Student: The target is dihydrofolate reductase from Hartmannella cantabrigiensis: MNGFALVVAVTKTMGIGNKGGLPWSSIRGDMNFFKKITSETKDAAKQNAVTMGRKTYVGIPAKFRPLSNRVNIVISTNANLRKEESIPDSVHIVDSFELAVTKAYSLPNIENVFVIGGSSVYAEAMKHPQCKTIFYTNILTPDFTCDTFFPKIEENVFKVTSRSDLQQEGETSYEFLTYSGV

The starting nanobody is: EVQLVESGGGLVQPGGSLRLSCAASGRLSSDGLMGWYRQAPGKGRELVAGIRLDTGSTGYADSVKGRFTISRDNAKNTLYLQMNSLRPEDTAVYYCAFHRFLKTRNKYYVTSYWGQGTLVTVSS

Tutor: All the structures and binding effects we discuss are predictions, not measurements.

Student: Numbering each chain sequentially, what does G50->I + R52->S + Y109->S do in the binder?

Tutor: The modelled interaction gets much weaker. In CDR2, R52 lies against target L140 and L166 and forms a salt bridge with E175, while G50 just brushes L166 and Q168. Serine may leave a gap, or isoleucine may crowd the surface, but the mutant has no reliable pose to show which.

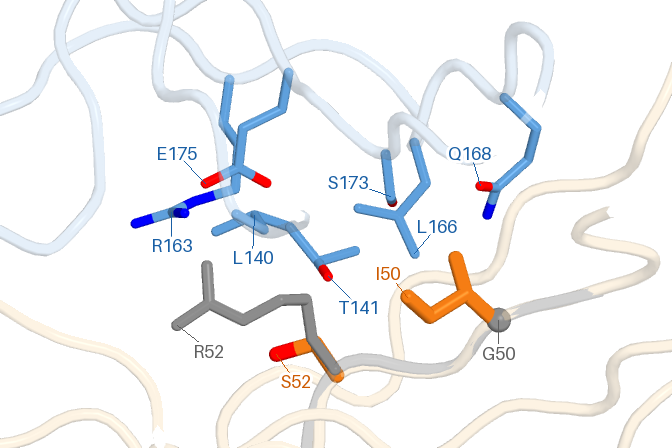
R52->S and G50->I are overlaid on the earlier pose, with old side chains gray, new ones orange, and target residues including L140, L166 and E175 blue. Each close-up shows one of several predicted models, with close polar atoms joined by dashes; the discussion ignores those that don't recur across predictions.

Student: What about S29->F + G32->S + T58->K?

Tutor: Predicted strength stays about the same, so the starting design remains the running best. Binder positions 29 and 32 make no lasting contact before or after, and position 58 only grazes target D165 and L166 with either side chain.

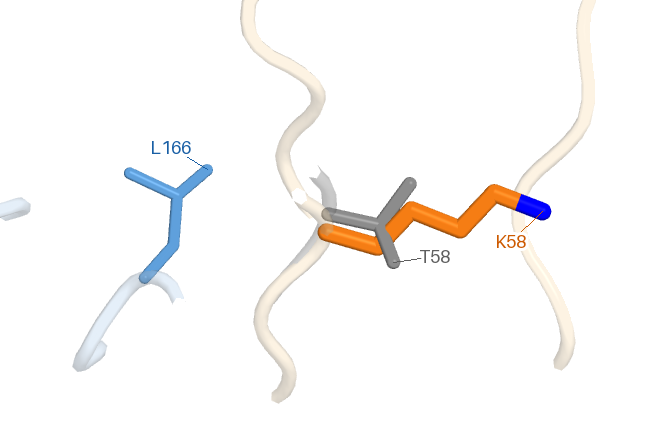
T58->K is shown beside target L166.

Student: And R52->Y + F101->I?

Tutor: That weakens the modelled interaction greatly, leaving the binder's placement uncertain. F101, in CDR3, rests against target K12 and L140, and branched isoleucine may not replace its flat ring. Tyrosine also cannot supply arginine's salt bridge, so either substitution could be responsible.

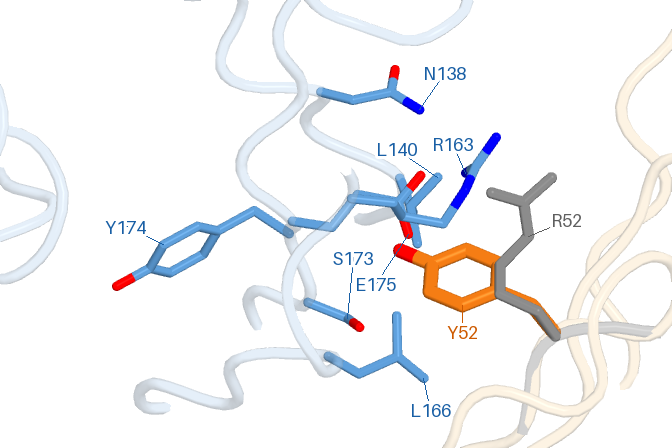
R52->Y is overlaid on the earlier pose near target L140, L166 and E175.

Student: How does F101->E + V110->T fare?

Tutor: The modelled interaction is far weaker, with no dependable pose. Glutamate might seem suited to target K12, but it would also put a charge against nonpolar L140. V110 originally leans on target D143, and threonine's effect there cannot be separated out.

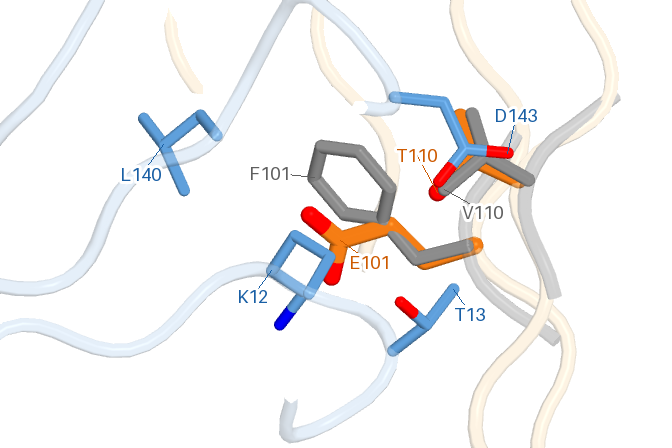
V110->T and F101->E are placed on the earlier pose beside target K12, L140 and D143.

Student: What happens with D31->E + G59->D?

Tutor: A large weakening is predicted, and no clear pose emerges. Binder D31 forms a salt bridge with target K12, and the backbone of G59 hydrogen-bonds to target Q168. Glutamate keeps the charge but changes the reach, while a side chain at 59 may obstruct that close backbone approach.

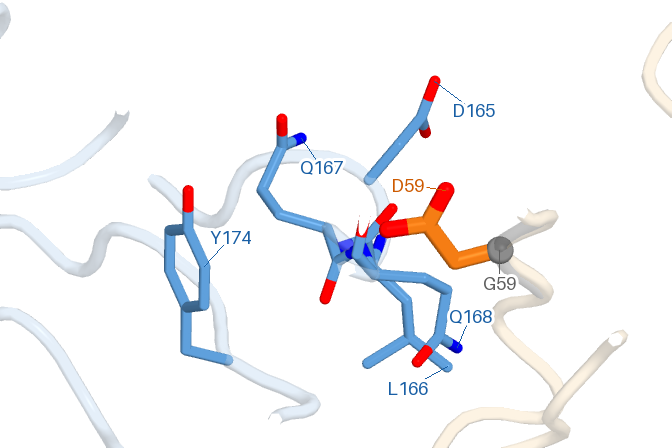
G59->D is overlaid on the earlier pose near target L166, Q167 and Q168.

Student: And L33->F + R52->Y + V110->A?

Tutor: The modelled interaction becomes much weaker. L33, in CDR1, sits against target T141, next to the L140 that binder R52 touches. Two new rings might overfill that region, and alanine offers target D143 less surface, though without a trustworthy pose this is conjecture.

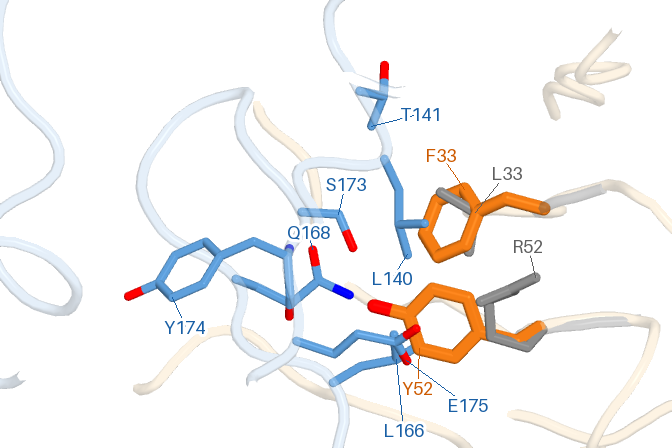
R52->Y and L33->F are placed on the earlier pose near target L140, T141 and L166.

Student: What does S57->N + V110->S do?

Tutor: It strengthens the modelled interaction and becomes the running best. Where S57 hardly reaches the target, N57 hydrogen-bonds to the backbone of target S164 and rests against D165. S110 replaces valine's nonpolar contact with a hydrogen bond to target D143, a natural partner for a hydroxyl. Either substitution, or both, may help.

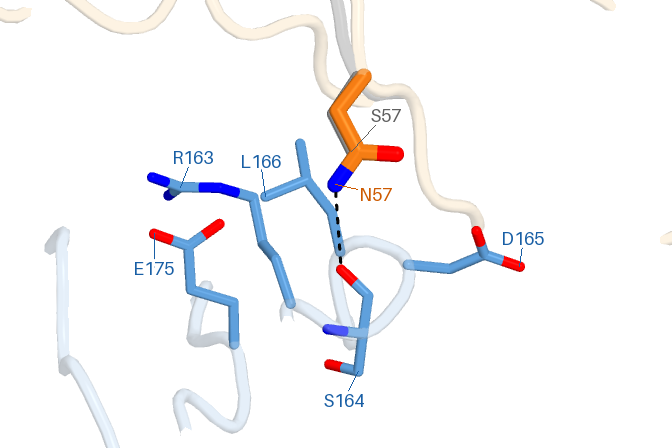
S57->N is shown with target S164, D165 and L166.

Student: From there, what about R52->T + N57->S?

Tutor: The modelled interaction gets weaker. T52 still touches target L166 but loses L140 and E175, and S57 bonds to the backbone of target L166 instead of S164. Binder T58 also loses a backbone hydrogen bond to target L166, and binder L47 its contact with E171. A new salt bridge from binder D54 to target R163 apparently does not compensate.

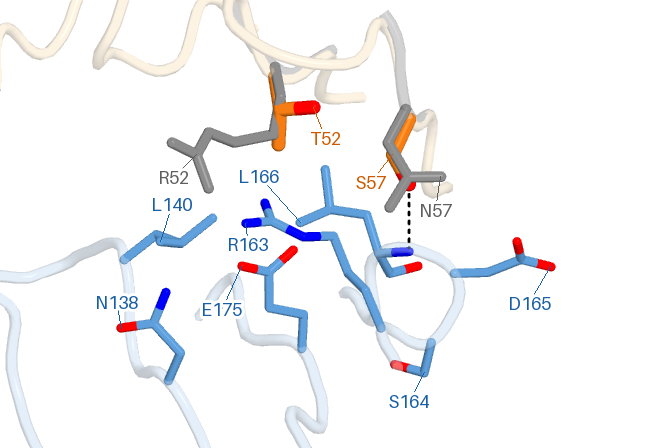
R52->T and N57->S appear with target L140, S164, L166 and E175.

Student: How about G50->R + G59->N?

Tutor: This mutant interacts far more weakly in the model and cannot be placed with confidence. Both glycines lie by target Q168, so I suspect their lack of side chains lets the binder come close.

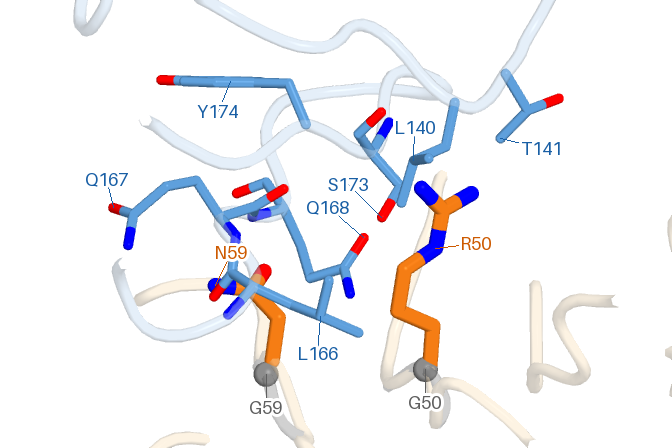
G50->R and G59->N are overlaid on the earlier pose near target L166, Q168 and S173.

Student: And G50->T + R52->I + F101->I?

Tutor: The modelled interaction weakens sharply, with no convincing pose. All three new side chains branch next to the backbone, and they may fit around target L140 and L166 less easily than tiny glycine, flexible arginine and flat phenylalanine.

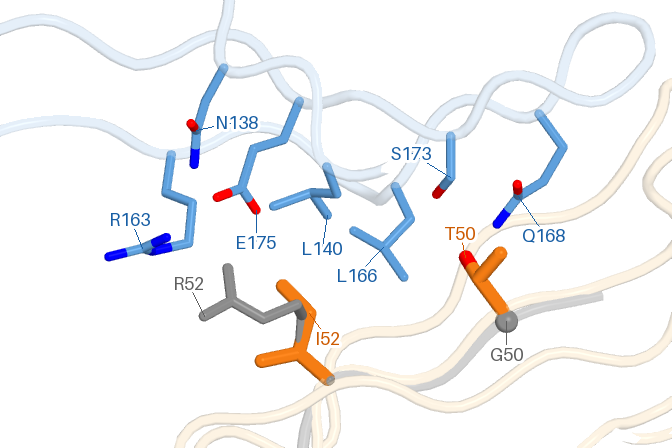
R52->I and G50->T are placed on the earlier pose beside target L140, L166 and Q168.

Student: What comes of T58->I + R105->K?

Tutor: A stronger modelled interaction, so both substitutions join the running best. Binder position 58 keeps its backbone bond with target L166, and 105 has no steady contact either way, so local contacts don't explain the gain. Elsewhere, binder N57 adds contact with target L166 and a hydrogen bond to E175, and framework R45 regains a salt bridge with target E171. A subtle repositioning may be involved.

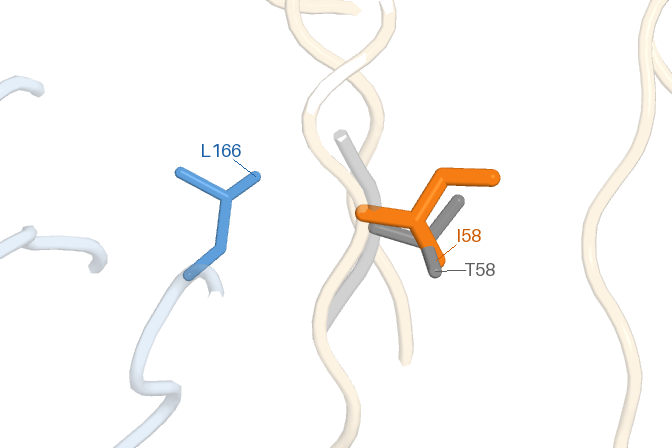
T58->I is shown beside target L166.

Student: What about R52->L + T55->G + I58->K?

Tutor: The modelled interaction gets stronger, making this the running best. L52 keeps the packing against target L140 and L166 while removing a positive charge from near K12 and R163. That relief may outweigh losing arginine's salt bridge to target E175, which binder N57 still hydrogen-bonds. Binder R45 loses its salt bridge too. G55 gives up a glancing contact with target R163, and K58 keeps the backbone bond. No single substitution can be credited.

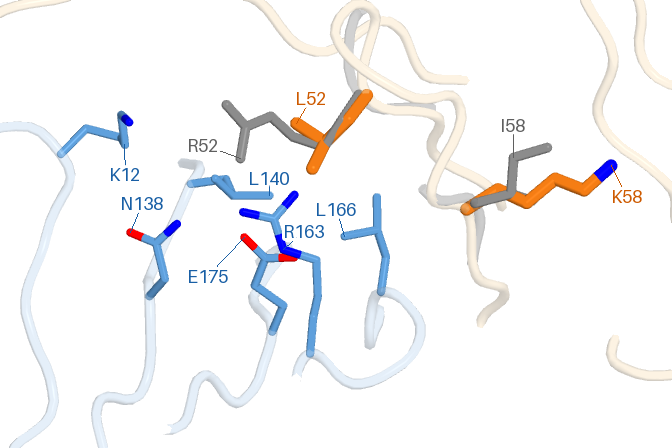
R52->L and I58->K appear with target K12, L140, R163, L166 and E175.

Student: How does F101->E + Y108->W turn out?

Tutor: The modelled interaction is much weaker, and the pose changes. In the running best, F101 covers target K12 and L140, and Y108 lies on target T13 and M14. Now E101 pairs with the target's K103, while W108 meets target A79, R82 and I93. The original aromatic pair probably helps hold CDR3 at its site.

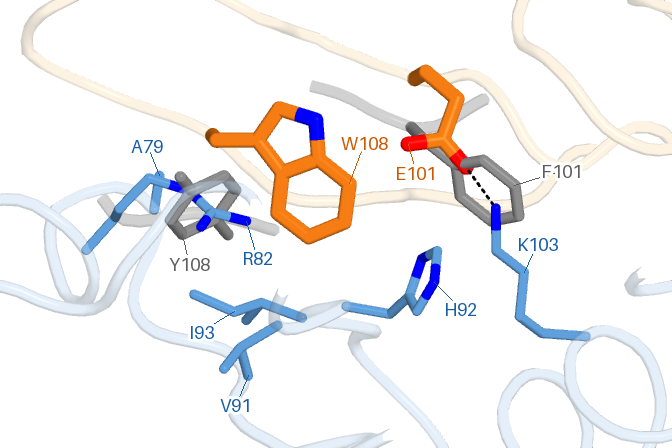
Y108->W and F101->E appear near target A79, R82, I93 and K103, with the old binder overlaid on the new pose.

Student: And G50->Q + Y108->D + S110->Y?

Tutor: The predicted interaction comes out far weaker, despite new contacts. Q50 hydrogen-bonds to target Q168 and S173, and Y110 reaches target K12, T141 and the backbone of L140. However, D108 only skims target T13 and M14, serine's bond to target D143 is gone, and binder N57 loses its hydrogen bonds to S164 and E175. The larger side chains may gain their contacts by displacing better ones.

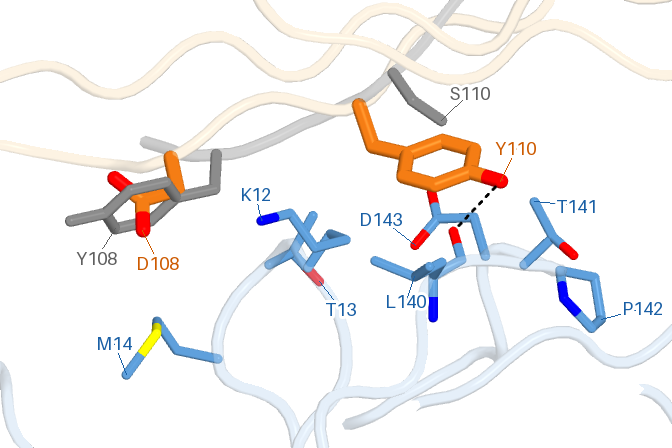
S110->Y and Y108->D are shown with target K12, T13, M14, T141 and D143.

Student: What does L52->W + K58->R do?

Tutor: It makes the modelled interaction much weaker and the pose unreliable. Binder position 58 bonds through its backbone and accepts threonine, isoleucine or lysine. The likelier cause is therefore tryptophan's bulk against target L140 and L166, although the two effects are not separated.

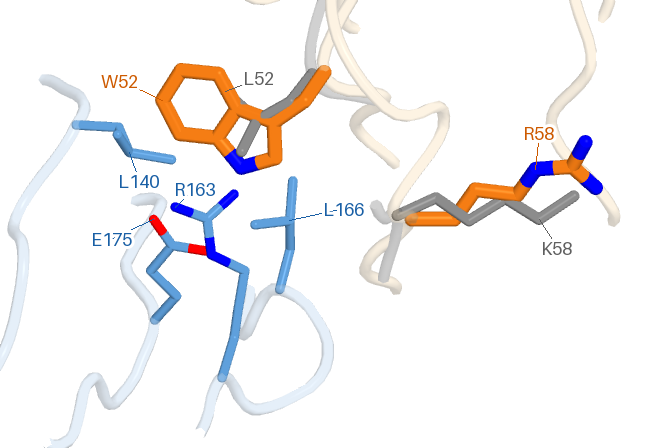
L52->W and K58->R are overlaid on the earlier pose near target L140, R163, L166 and E175.

Student: Which design is best overall?

Tutor: The one carrying R52->L + T55->G + S57->N + T58->K + R105->K + V110->S. Its modelled interaction is far stronger than the starting design's, and its interface is confidently predicted. Its sequence is: EVQLVESGGGLVQPGGSLRLSCAASGRLSSDGLMGWYRQAPGKGRELVAGILLDGGNKGYADSVKGRFTISRDNAKNTLYLQMNSLRPEDTAVYYCAFHRFLKTKNKYYSTSYWGQGTLVTVSS

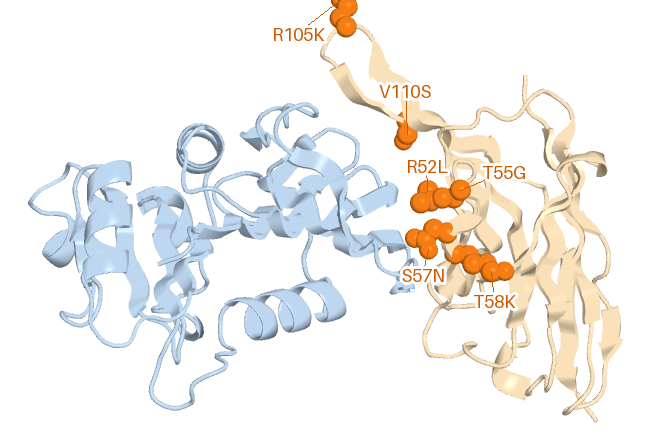
The whole final complex shows the target in pale blue, the binder in pale orange, and side chains that differ from the start as orange spheres.

Student: So what does this target want from a binder?

Tutor: The predictions favor moderately sized nonpolar side chains over target L140, T141 and L166, supplied by binder L33 and L52, with H99 also against T141. They favor keeping the aromatic F101 and Y108 against target K12 to M14, and small polar groups facing the acidic residues: asparagine at 57 by target D165 and E175, and serine at 110 by target D143. Binder L47, K58 and G59 add backbone hydrogen bonds along target L166 to G170.

They disfavor side chains at binder glycines 50 and 59, aromatic or smaller polar residues at 52, and acidic replacements at 101 or 108. These substitutions all come in combination with others, so each preference remains an inference.